Mutating an antibody against a bacterial CoA ligase

A lone cysteine, preceded by two arginines and followed by a tyrosine, marks a helix near the end of the target sequence. This helix and its neighboring loops form the site on a portion of the bacterial 3-[(3aS,4S,7aS)-7a-methyl-1,5-dioxo-octahydro-1H-inden-4-yl]propanoyl:CoA ligase. All structures and outcomes here are computed, and none is confirmed by experiment.

Target: MIISGGENIYPAEVESVMLGHPDVAEAALIGVPDPEWGEVGRAIVVRRPGSALTEAELLAYLRSRLASYKVPKFVVFVEDLPKTGAGKIDRAMLRRCYGNQ

Starting antibody Fv: VH: QVQLVQSEAEVKKPGSSVKVSCKASGGSLSKDPFSWVRQAPGQGLEWMGGIILFLRYTNYAQKFQGRVTITADKSTSTAYMELSSLRSEDTAVYYCARYDYWDGLDDEGQTDYWGQGTLVTVSS VL: DIQMTQSPSSLSASVGDRVTITCRASQSIDDELNWYQQKPGKAPKLLIYAAKKLQSGVPSRFSGSGSGTDFTLTISSLQPEDFATYYCQQGWSFPLTFGQGTKVEIK

Co-folded model of the target and the binder:
């Protein structure tokens, strides 16, 4: 759970909406510290092969489907998401790399 | 087992640059970070920076920001560290390492592979 | 950046002694603390990860404890091959940082 400006953001909800985009293969949402909001979301996104999806396009897609405070403030495109041996997204690795502004 | 083999020792003049290579051989190529750590004569270990290829992620210690560039070539399994504007204080052994700092998830027994070290001597 | 402070900087001990080395982080690093051993002319070797977990092939006389900011490496019965320099390192956030090292010498 991410708390932004006193509002609760559940990563699974936002991740589900991102995965609805036809050019998104995988996605994770992590919280990062923010001087204005306490925390904000950062999306870590794997695009489908050959996609030219931009941050602006993904954010526009999310703004039309999510309450404004749930929309990630930042997007990072990566080649793959780190996985644990159980096959789940390794959120500790994402925090180490992308968990600060 | 994975081995990390580094390039040979170098002698450099102040103001020049050095590029040290680190080739991974044997075993599986890693999802783990590659890091560069140096050790000046008689001194402790100092983390310089690291790279995680599939996350498109690099990080440098603030002390080296602007002077260090860390890259990797997946096709040759080789990581590189380039340090510019060399000073005498940069005389050190430079190690590449594959660190595993996972929270004890599925890969029990963290991987820890270090190269043999590359001595870089900076002198007039 | 997270500063790691080790103590002592050096110690002398006899074979069979119990040796304790401490490491303090400038902020909480949960359990993301590693211990390394380094012998002269050699690369460091991982002993303990996640504060308490013993690396494969490391003798059980080595143990780690602590969480948050205060951590301890213990050698329950010092052996001749344990004379080396020991480093802690935090893995919580980049940039990663090492303690200053603790040299363990024969008395």
């Amino acid at each position: 759970m991410i708390i932004s400006g006193g509002e609760n953001i559940y990563p699974a909800e936002v991740e589900s909406v991102m995965l609805g985009h036809p050019d998104v293969a995988e996605a994770a949402l992590i919280g990062v510290p923010d001087p204005e909001w306490g925390e904000v979301g950062r999306a870590i996104v794997v695009r489908r092969p050959g996609s030219a999806l931009t941050e602006a396009e993904l954010l526009a897609y999310l703004r039309s489907r999510l309450a404004s405070y749930k929309v990630p403030k930042f997007v990072v495109f990566v080649e793959d998401l780190p996985k644990t041996g159980a096959g789940k997204i390794d959120r500790a690795m994402l925090r180490r790399c992308y968990g600060n502004q | 087992q994975v081995q990390l083999v580094q390039s040979e020792a170098e002698v450099k003049k102040p103001g020049s640059s050095v590029k040290v290579s680190c080739k991974a051989s044997g075993g599986s190529l890693s999802k783990d970070p590659f890091s560069w750590v140096r050790q000046a004569p008689g001194q402790g270990l100092e983390w310089m920076g690291g790279i995680i290829l599939f996350l498109r992620y690099t990080n440098y210690a603030q002390k080296f920001q602007g002077r260090v560039t860390i890259t990797a070539d997946k096709s040759t399994s080789t990581a590189y560290m380039e340090l510019s504007s060399l000073r005498s204080e940069d005389t050190a052994v430079y190690y590449c390492a594959r660190y595993d700092y996972w929270d004890g998830l599925d890969d029990e027994g963290q991987t820890d592979y270090w190269g043999q070290g590359t001595l870089v001597t900076v002198s007039s | 950046d997270i500063q790691m402070t080790q103590s002592p900087s050096s110690l002398s001990a006899s074979v069979g002694d119990r040796v304790t080395i401490t490491c303090r982080a400038s902020q909480s690093i949960d359990d993301e603390l590693n211990w390394y051993q380094q012998k002269p002319g050699k690369a460091p070797k991982l002993l303990i990860y996640a504060a308490k977990k013993l690396q494969s092939g490391v003798p059980s006389r080595f143990s780690g404890s602590g969480s948050g900011t205060d951590f301890t490496l213990t050698i329950s019965s010092l052996q001749p091959e344990d004379f080396a320099t020991y480093y802690c390192q935090q893995g919580w956030s980049f940039p990663l940082t090492f303690g200053q090292g603790t040299k363990v010498e024969i008395k």

Numbering runs sequentially along each chain rather than by an antibody convention. The heavy-chain CDR-H2 loop lies between the target's Val78 to Pro82 stretch and its Cys97 and Tyr98, while light-chain CDR-L1 and CDR-L3 face target Arg95 and Arg96. Each variant is built on, and compared with, the best design so far.

Mutating light-chain tryptophan 92 to tyrosine and phenylalanine 94 to leucine makes the modelled interaction weaker. Tyr92 still rests against target Arg95 and hydrogen-bonds to it through the backbone. Leu94 reaches target Arg96 but loses Cys97, which may be the cost. The starting design stays.

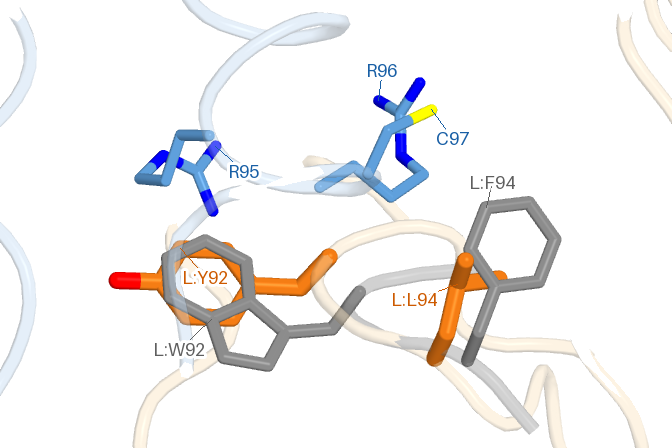
Light-chain tryptophan 92 to tyrosine and phenylalanine 94 to leucine near target Arg95, Arg96 and Cys97, with old side chains gray, new ones orange and target residues blue. In every panel, a dashed line is a polar contact in that particular model; some don't hold up in repeat predictions, and the text doesn't count them.

With heavy-chain phenylalanine 54 to isoleucine and light-chain glycine 91 to tryptophan, the modelled interaction gets stronger. Ile54 preserves the backbone hydrogen bonds to target Glu79 and Asp80. Trp91 lays a ring against target Arg96, where glycine offered only a backbone bond, and heavy-chain Leu55 gains packing with target Leu94 and Tyr98. Fuller burial plausibly helps, and both mutations are carried forward.

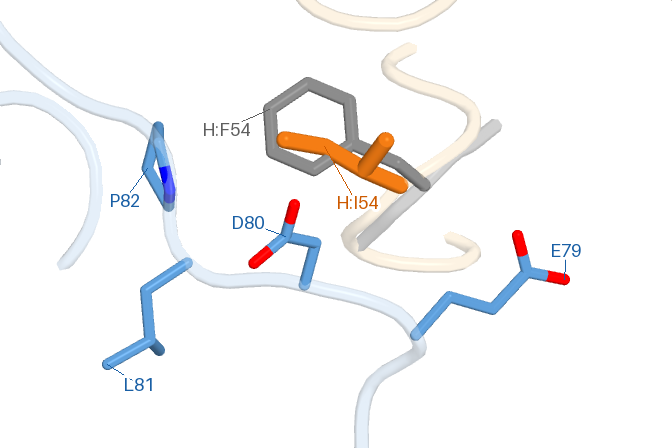
Heavy-chain phenylalanine 54 to isoleucine beside target Glu79, Asp80 and Pro82.

Heavy-chain isoleucine 54 to leucine, paired with light-chain serine 93 to aspartate, is computed to be unfavorable. Leu54 makes the same contacts as isoleucine, and Asp93, like serine, only grazes the target. The contacts leave this drop unexplained.

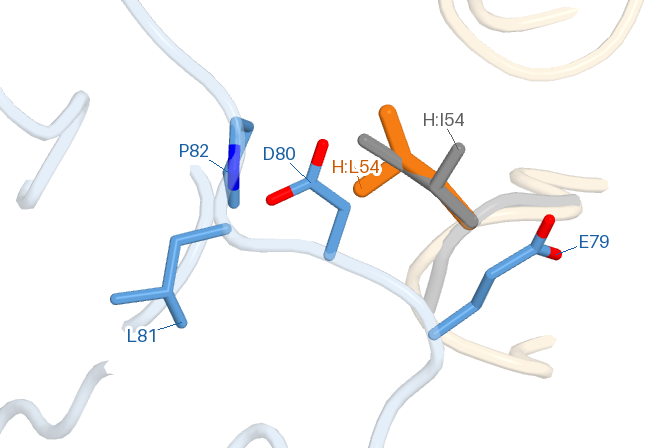
Heavy-chain isoleucine 54 to leucine beside target Glu79, Asp80 and Pro82.

Changing heavy-chain leucine 55 to valine and tyrosine 101 to histidine makes the modelled interaction much weaker. Leu55 spans target Val78, Pro82, Leu94, Cys97 and Tyr98, whereas the shorter valine meets only Leu81 and Pro82. In CDR-H3, His101 lacks tyrosine's hydrogen bond to target Asp90. The antibody shifts and heavy-chain Ile54 loses its backbone bonds, suggesting that the loop has lost an anchor.

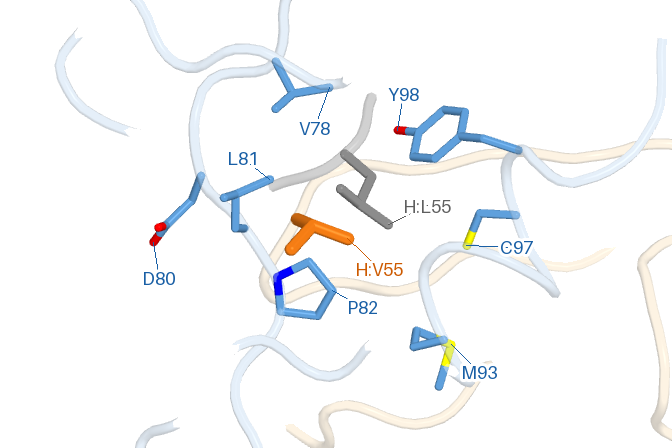
Heavy-chain leucine 55 to valine among target Val78, Leu81, Pro82, Cys97 and Tyr98.

The variant with heavy-chain tyrosine 57 to isoleucine and light-chain phenylalanine 94 to glutamate is computed to be strongly unfavorable. Ile57 still touches target Cys97 and Tyr98, and Glu94 still meets Arg96 and Cys97, adding a backbone bond but no salt bridge. Two rings leave the helix surface, and their replacements may cover it less well.

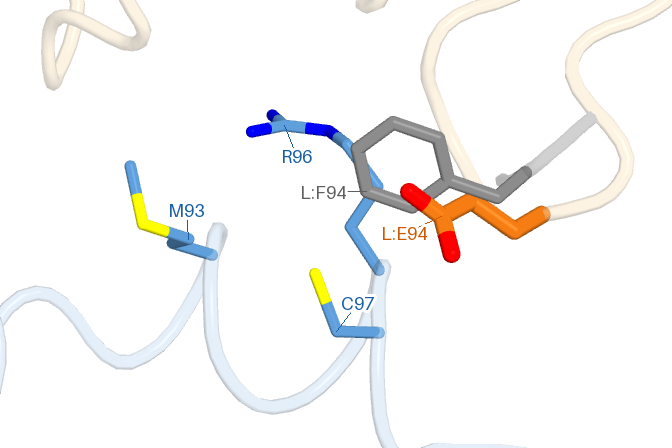
Light-chain phenylalanine 94 to glutamate near target Met93, Arg96 and Cys97.

When heavy-chain tyrosine 57 to arginine and tyrosine 101 to glutamate join light-chain tryptophan 92 to methionine, the modelled interaction gets far weaker. Arg57 adds a hydrogen bond to the target Cys97 backbone and Met92 holds on to Arg95, but Glu101 loses the bond to target Asp90, whose charge it shares. Heavy-chain Ile54 and Leu55 also lose their backbone bonds, so CDR-H2 appears unseated.

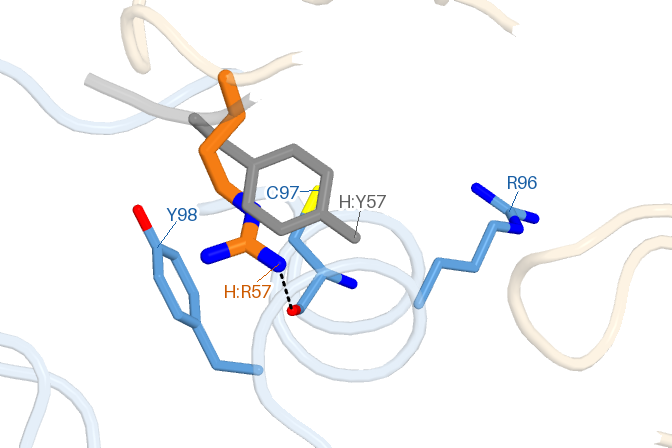
Heavy-chain tyrosine 57 to arginine near target Arg96, Cys97 and Tyr98.

Heavy-chain isoleucine 52 to phenylalanine, with light-chain tryptophan 92 to tyrosine, is computed to be favorable. Isoleucine reaches only target Met93, while the longer ring bridges Met93 and Pro82. Tyr92 keeps the same hold on target Arg95, so the added nonpolar contact is the likelier explanation. This variant becomes the best design so far.

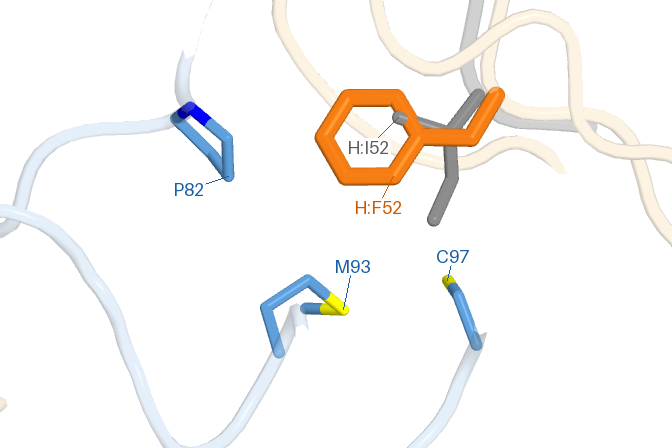
Heavy-chain isoleucine 52 to phenylalanine near target Pro82, Met93 and Cys97.

Mutating heavy-chain isoleucine 54 to serine and light-chain glutamate 32 to asparagine weakens the modelled interaction. Serine retains the backbone bonds but no longer packs against target Asp80 and Pro82. Neutral Asn32 trades salt bridges with target Arg95 and Arg96 for a hydrogen bond to Arg96. Either loss could account for the result.

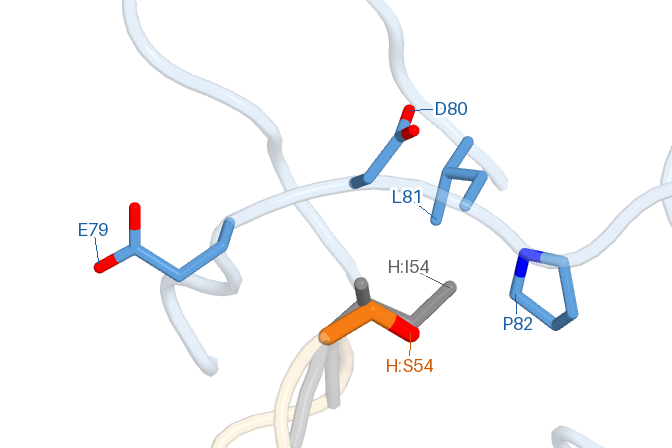
Heavy-chain isoleucine 54 to serine beside target Glu79, Asp80 and Pro82.

A variant combining heavy-chain phenylalanine 52 to leucine and tyrosine 57 to serine with light-chain phenylalanine 94 to alanine has a much weaker modelled interaction. Leu52 exchanges target Pro82 for Cys97, Ser57 stays against Cys97 and Tyr98, and Ala94 gives up its packing on the helix. New hydrogen bonds appear, but evidently do not make up for three missing rings.

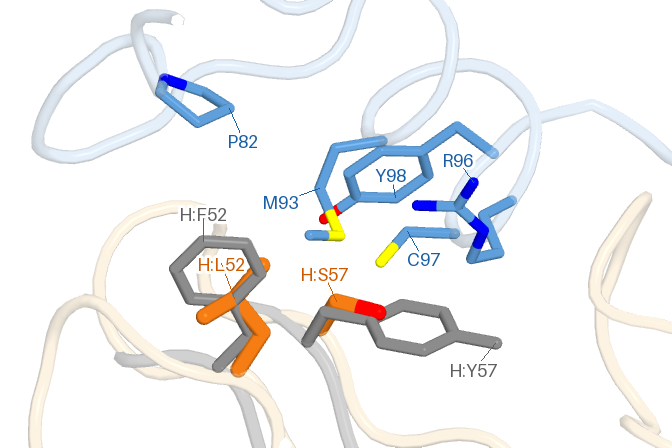
Heavy-chain tyrosine 57 to serine and phenylalanine 52 to leucine near target Pro82, Met93, Cys97 and Tyr98.

Together, heavy-chain tyrosine 57 to leucine and light-chain phenylalanine 94 to tyrosine are computed to be strongly unfavorable. Both positions keep their partners on the target helix, so contacts alone do not explain it. Position 57 may need a flat ring, or the new hydroxyl at 94 may be poorly accommodated.

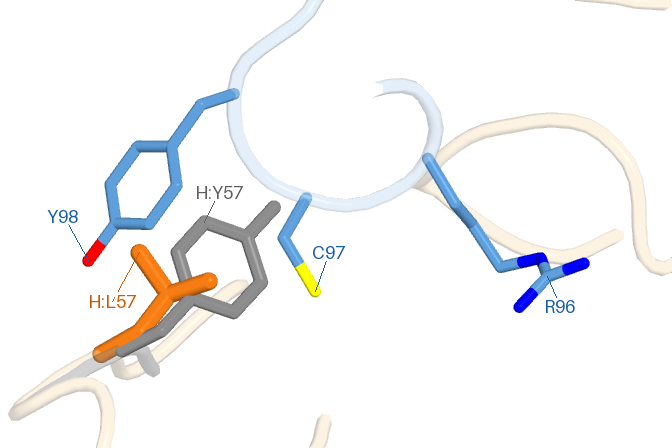
Heavy-chain tyrosine 57 to leucine near target Arg96, Cys97 and Tyr98.

Heavy-chain glutamate 108 to asparagine and light-chain tyrosine 92 to phenylalanine leave the modelled interaction about the same. Position 108 has no lasting target contact, and Phe92 meets target Arg95 as tyrosine does, so the hydroxyl seems dispensable. Heavy-chain Arg56 loses its salt bridge to target Glu79 with little apparent cost. Neither mutation is kept.

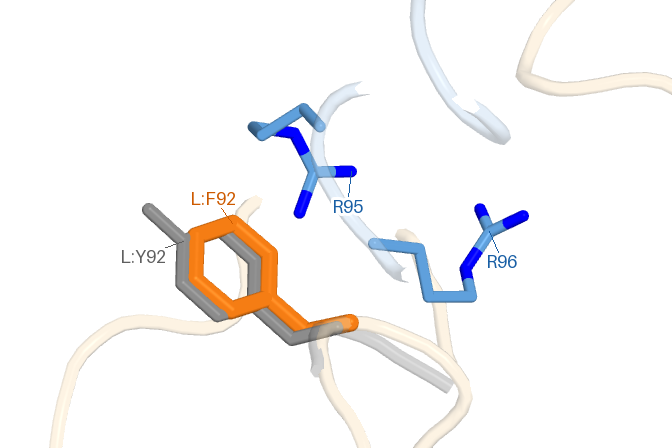
Light-chain tyrosine 92 to phenylalanine beside target Arg95 and Arg96.

With heavy-chain arginine 56 to glycine and leucine 105 to aspartate, the modelled interaction gets weaker. Glycine removes a like-charge approach to target Arg47, but also the salt bridge to Glu79 and the backbone bond to Tyr98, and it may loosen the loop. Position 105 has no regular target partner before or after, making Arg56 the likelier loss.

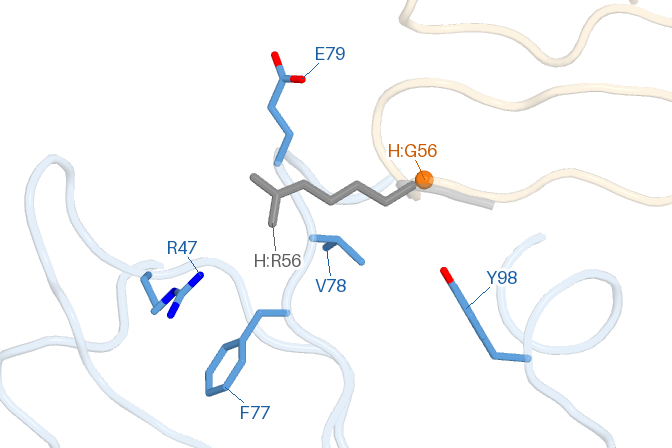
Heavy-chain arginine 56 to glycine near target Arg47, Glu79 and Tyr98.

Introducing heavy-chain tyrosine 57 to phenylalanine alongside light-chain tryptophan 91 to phenylalanine and tyrosine 92 to tryptophan strengthens the modelled interaction. Phe57 keeps a ring on target Cys97 and Tyr98, and Trp92 keeps one on Arg95. Phe91 packs against target Arg96, which Trp91 holds only through the backbone in the best design so far, and light-chain Phe94 gains a backbone bond to that arginine. The rings may simply fit better as a set, and all three are carried forward.

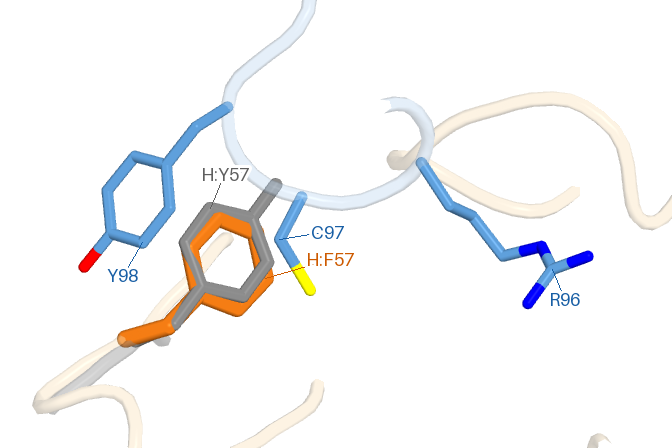
Heavy-chain tyrosine 57 to phenylalanine near target Arg96, Cys97 and Tyr98.

Heavy-chain tryptophan 102 to glutamate, with light-chain tryptophan 92 to tyrosine, is computed to be roughly neutral. Trp102 only brushes target Gly85, so little is lost, and position 92 again serves target Arg95 with either ring. The best design so far stands.

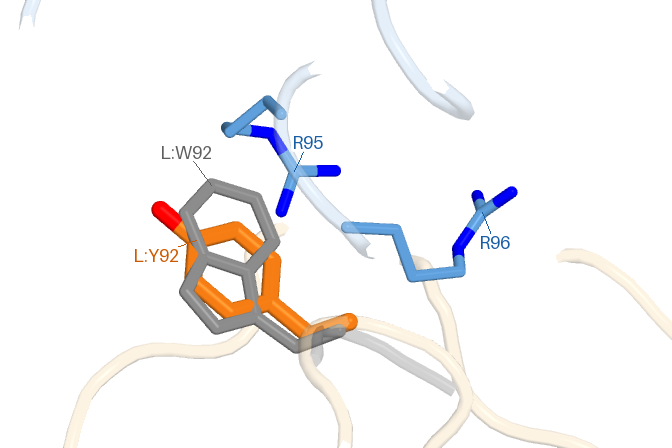
Light-chain tryptophan 92 to tyrosine beside target Arg95 and Arg96.

Changing heavy-chain phenylalanine 52 to isoleucine and light-chain tryptophan 92 to glutamate makes the modelled interaction far weaker. Ile52 falls short of target Pro82. Glu92 loses both the packing and the backbone bond with target Arg95, and light-chain Glu32 loses its salt bridge there too. Opposite charge seems a poor substitute for a ring lying along the arginine.

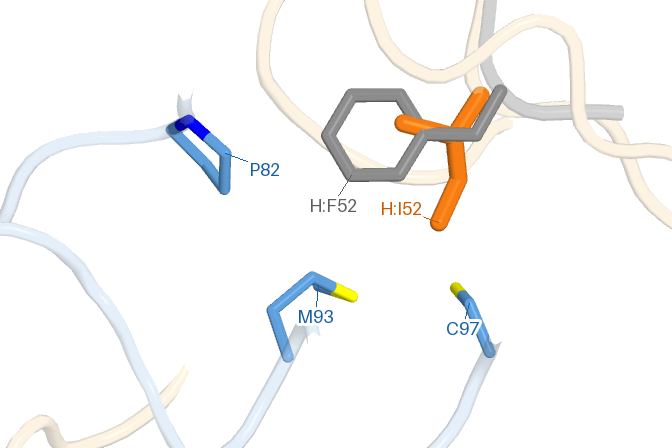
Heavy-chain phenylalanine 52 to isoleucine near target Pro82, Met93 and Cys97.

The heavy-chain mutations proline 33 to isoleucine, leucine 55 to phenylalanine and phenylalanine 57 to leucine are computed to be strongly unfavorable. All three positions keep their packing partners, including target Met93 for CDR-H1 residue 33. However, Phe55 lacks the backbone bond to target Tyr98, and heavy-chain Ile54 loses its bonds to Glu79 and Asp80. The bulkier residue at 55 may push the loop out of place, though position 57 also loses its ring.

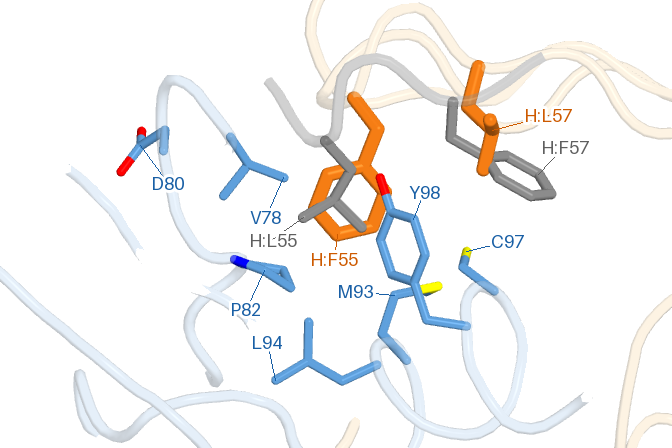
Heavy-chain leucine 55 to phenylalanine and phenylalanine 57 to leucine among target Val78, Pro82, Leu94, Cys97 and Tyr98.

The best design overall differs from the start by heavy-chain Phe52, Ile54 and Phe57 and light-chain Phe91. Its modelled interaction is far stronger, and its interface is confidently predicted.

Final design: VH: QVQLVQSEAEVKKPGSSVKVSCKASGGSLSKDPFSWVRQAPGQGLEWMGGIFLILRFTNYAQKFQGRVTITADKSTSTAYMELSSLRSEDTAVYYCARYDYWDGLDDEGQTDYWGQGTLVTVSS VL: DIQMTQSPSSLSASVGDRVTITCRASQSIDDELNWYQQKPGKAPKLLIYAAKKLQSGVPSRFSGSGSGTDFTLTISSLQPEDFATYYCQQFWSFPLTFGQGTKVEIK

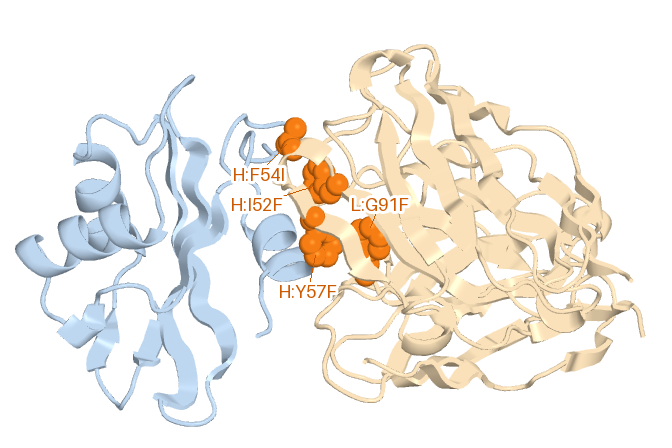
The whole final complex, with the target pale blue, the antibody pale orange and side chains that differ from the start as orange spheres.

Every variant changes several residues, so single-position preferences remain inferences. In CDR-H2, the predictions favor phenylalanine at heavy-chain 52 across target Pro82 and Met93, isoleucine at 54 with its backbone bonded to Glu79 and Asp80, and leucine at 55 in the nonpolar patch between Val78 and Tyr98. They also favor keeping heavy-chain Arg56, and an aromatic ring at 57 over target Cys97 and Tyr98.

On the light chain, the predictions favor meeting target Arg95 and Arg96 with Glu32 for charge, phenylalanine at 91 and 94, and tryptophan, tyrosine or phenylalanine at 92. They disfavor trading these interface rings for aliphatic, small or charged side chains, resizing heavy-chain Leu55, and disturbing the backbone bonds that seat CDR-H2.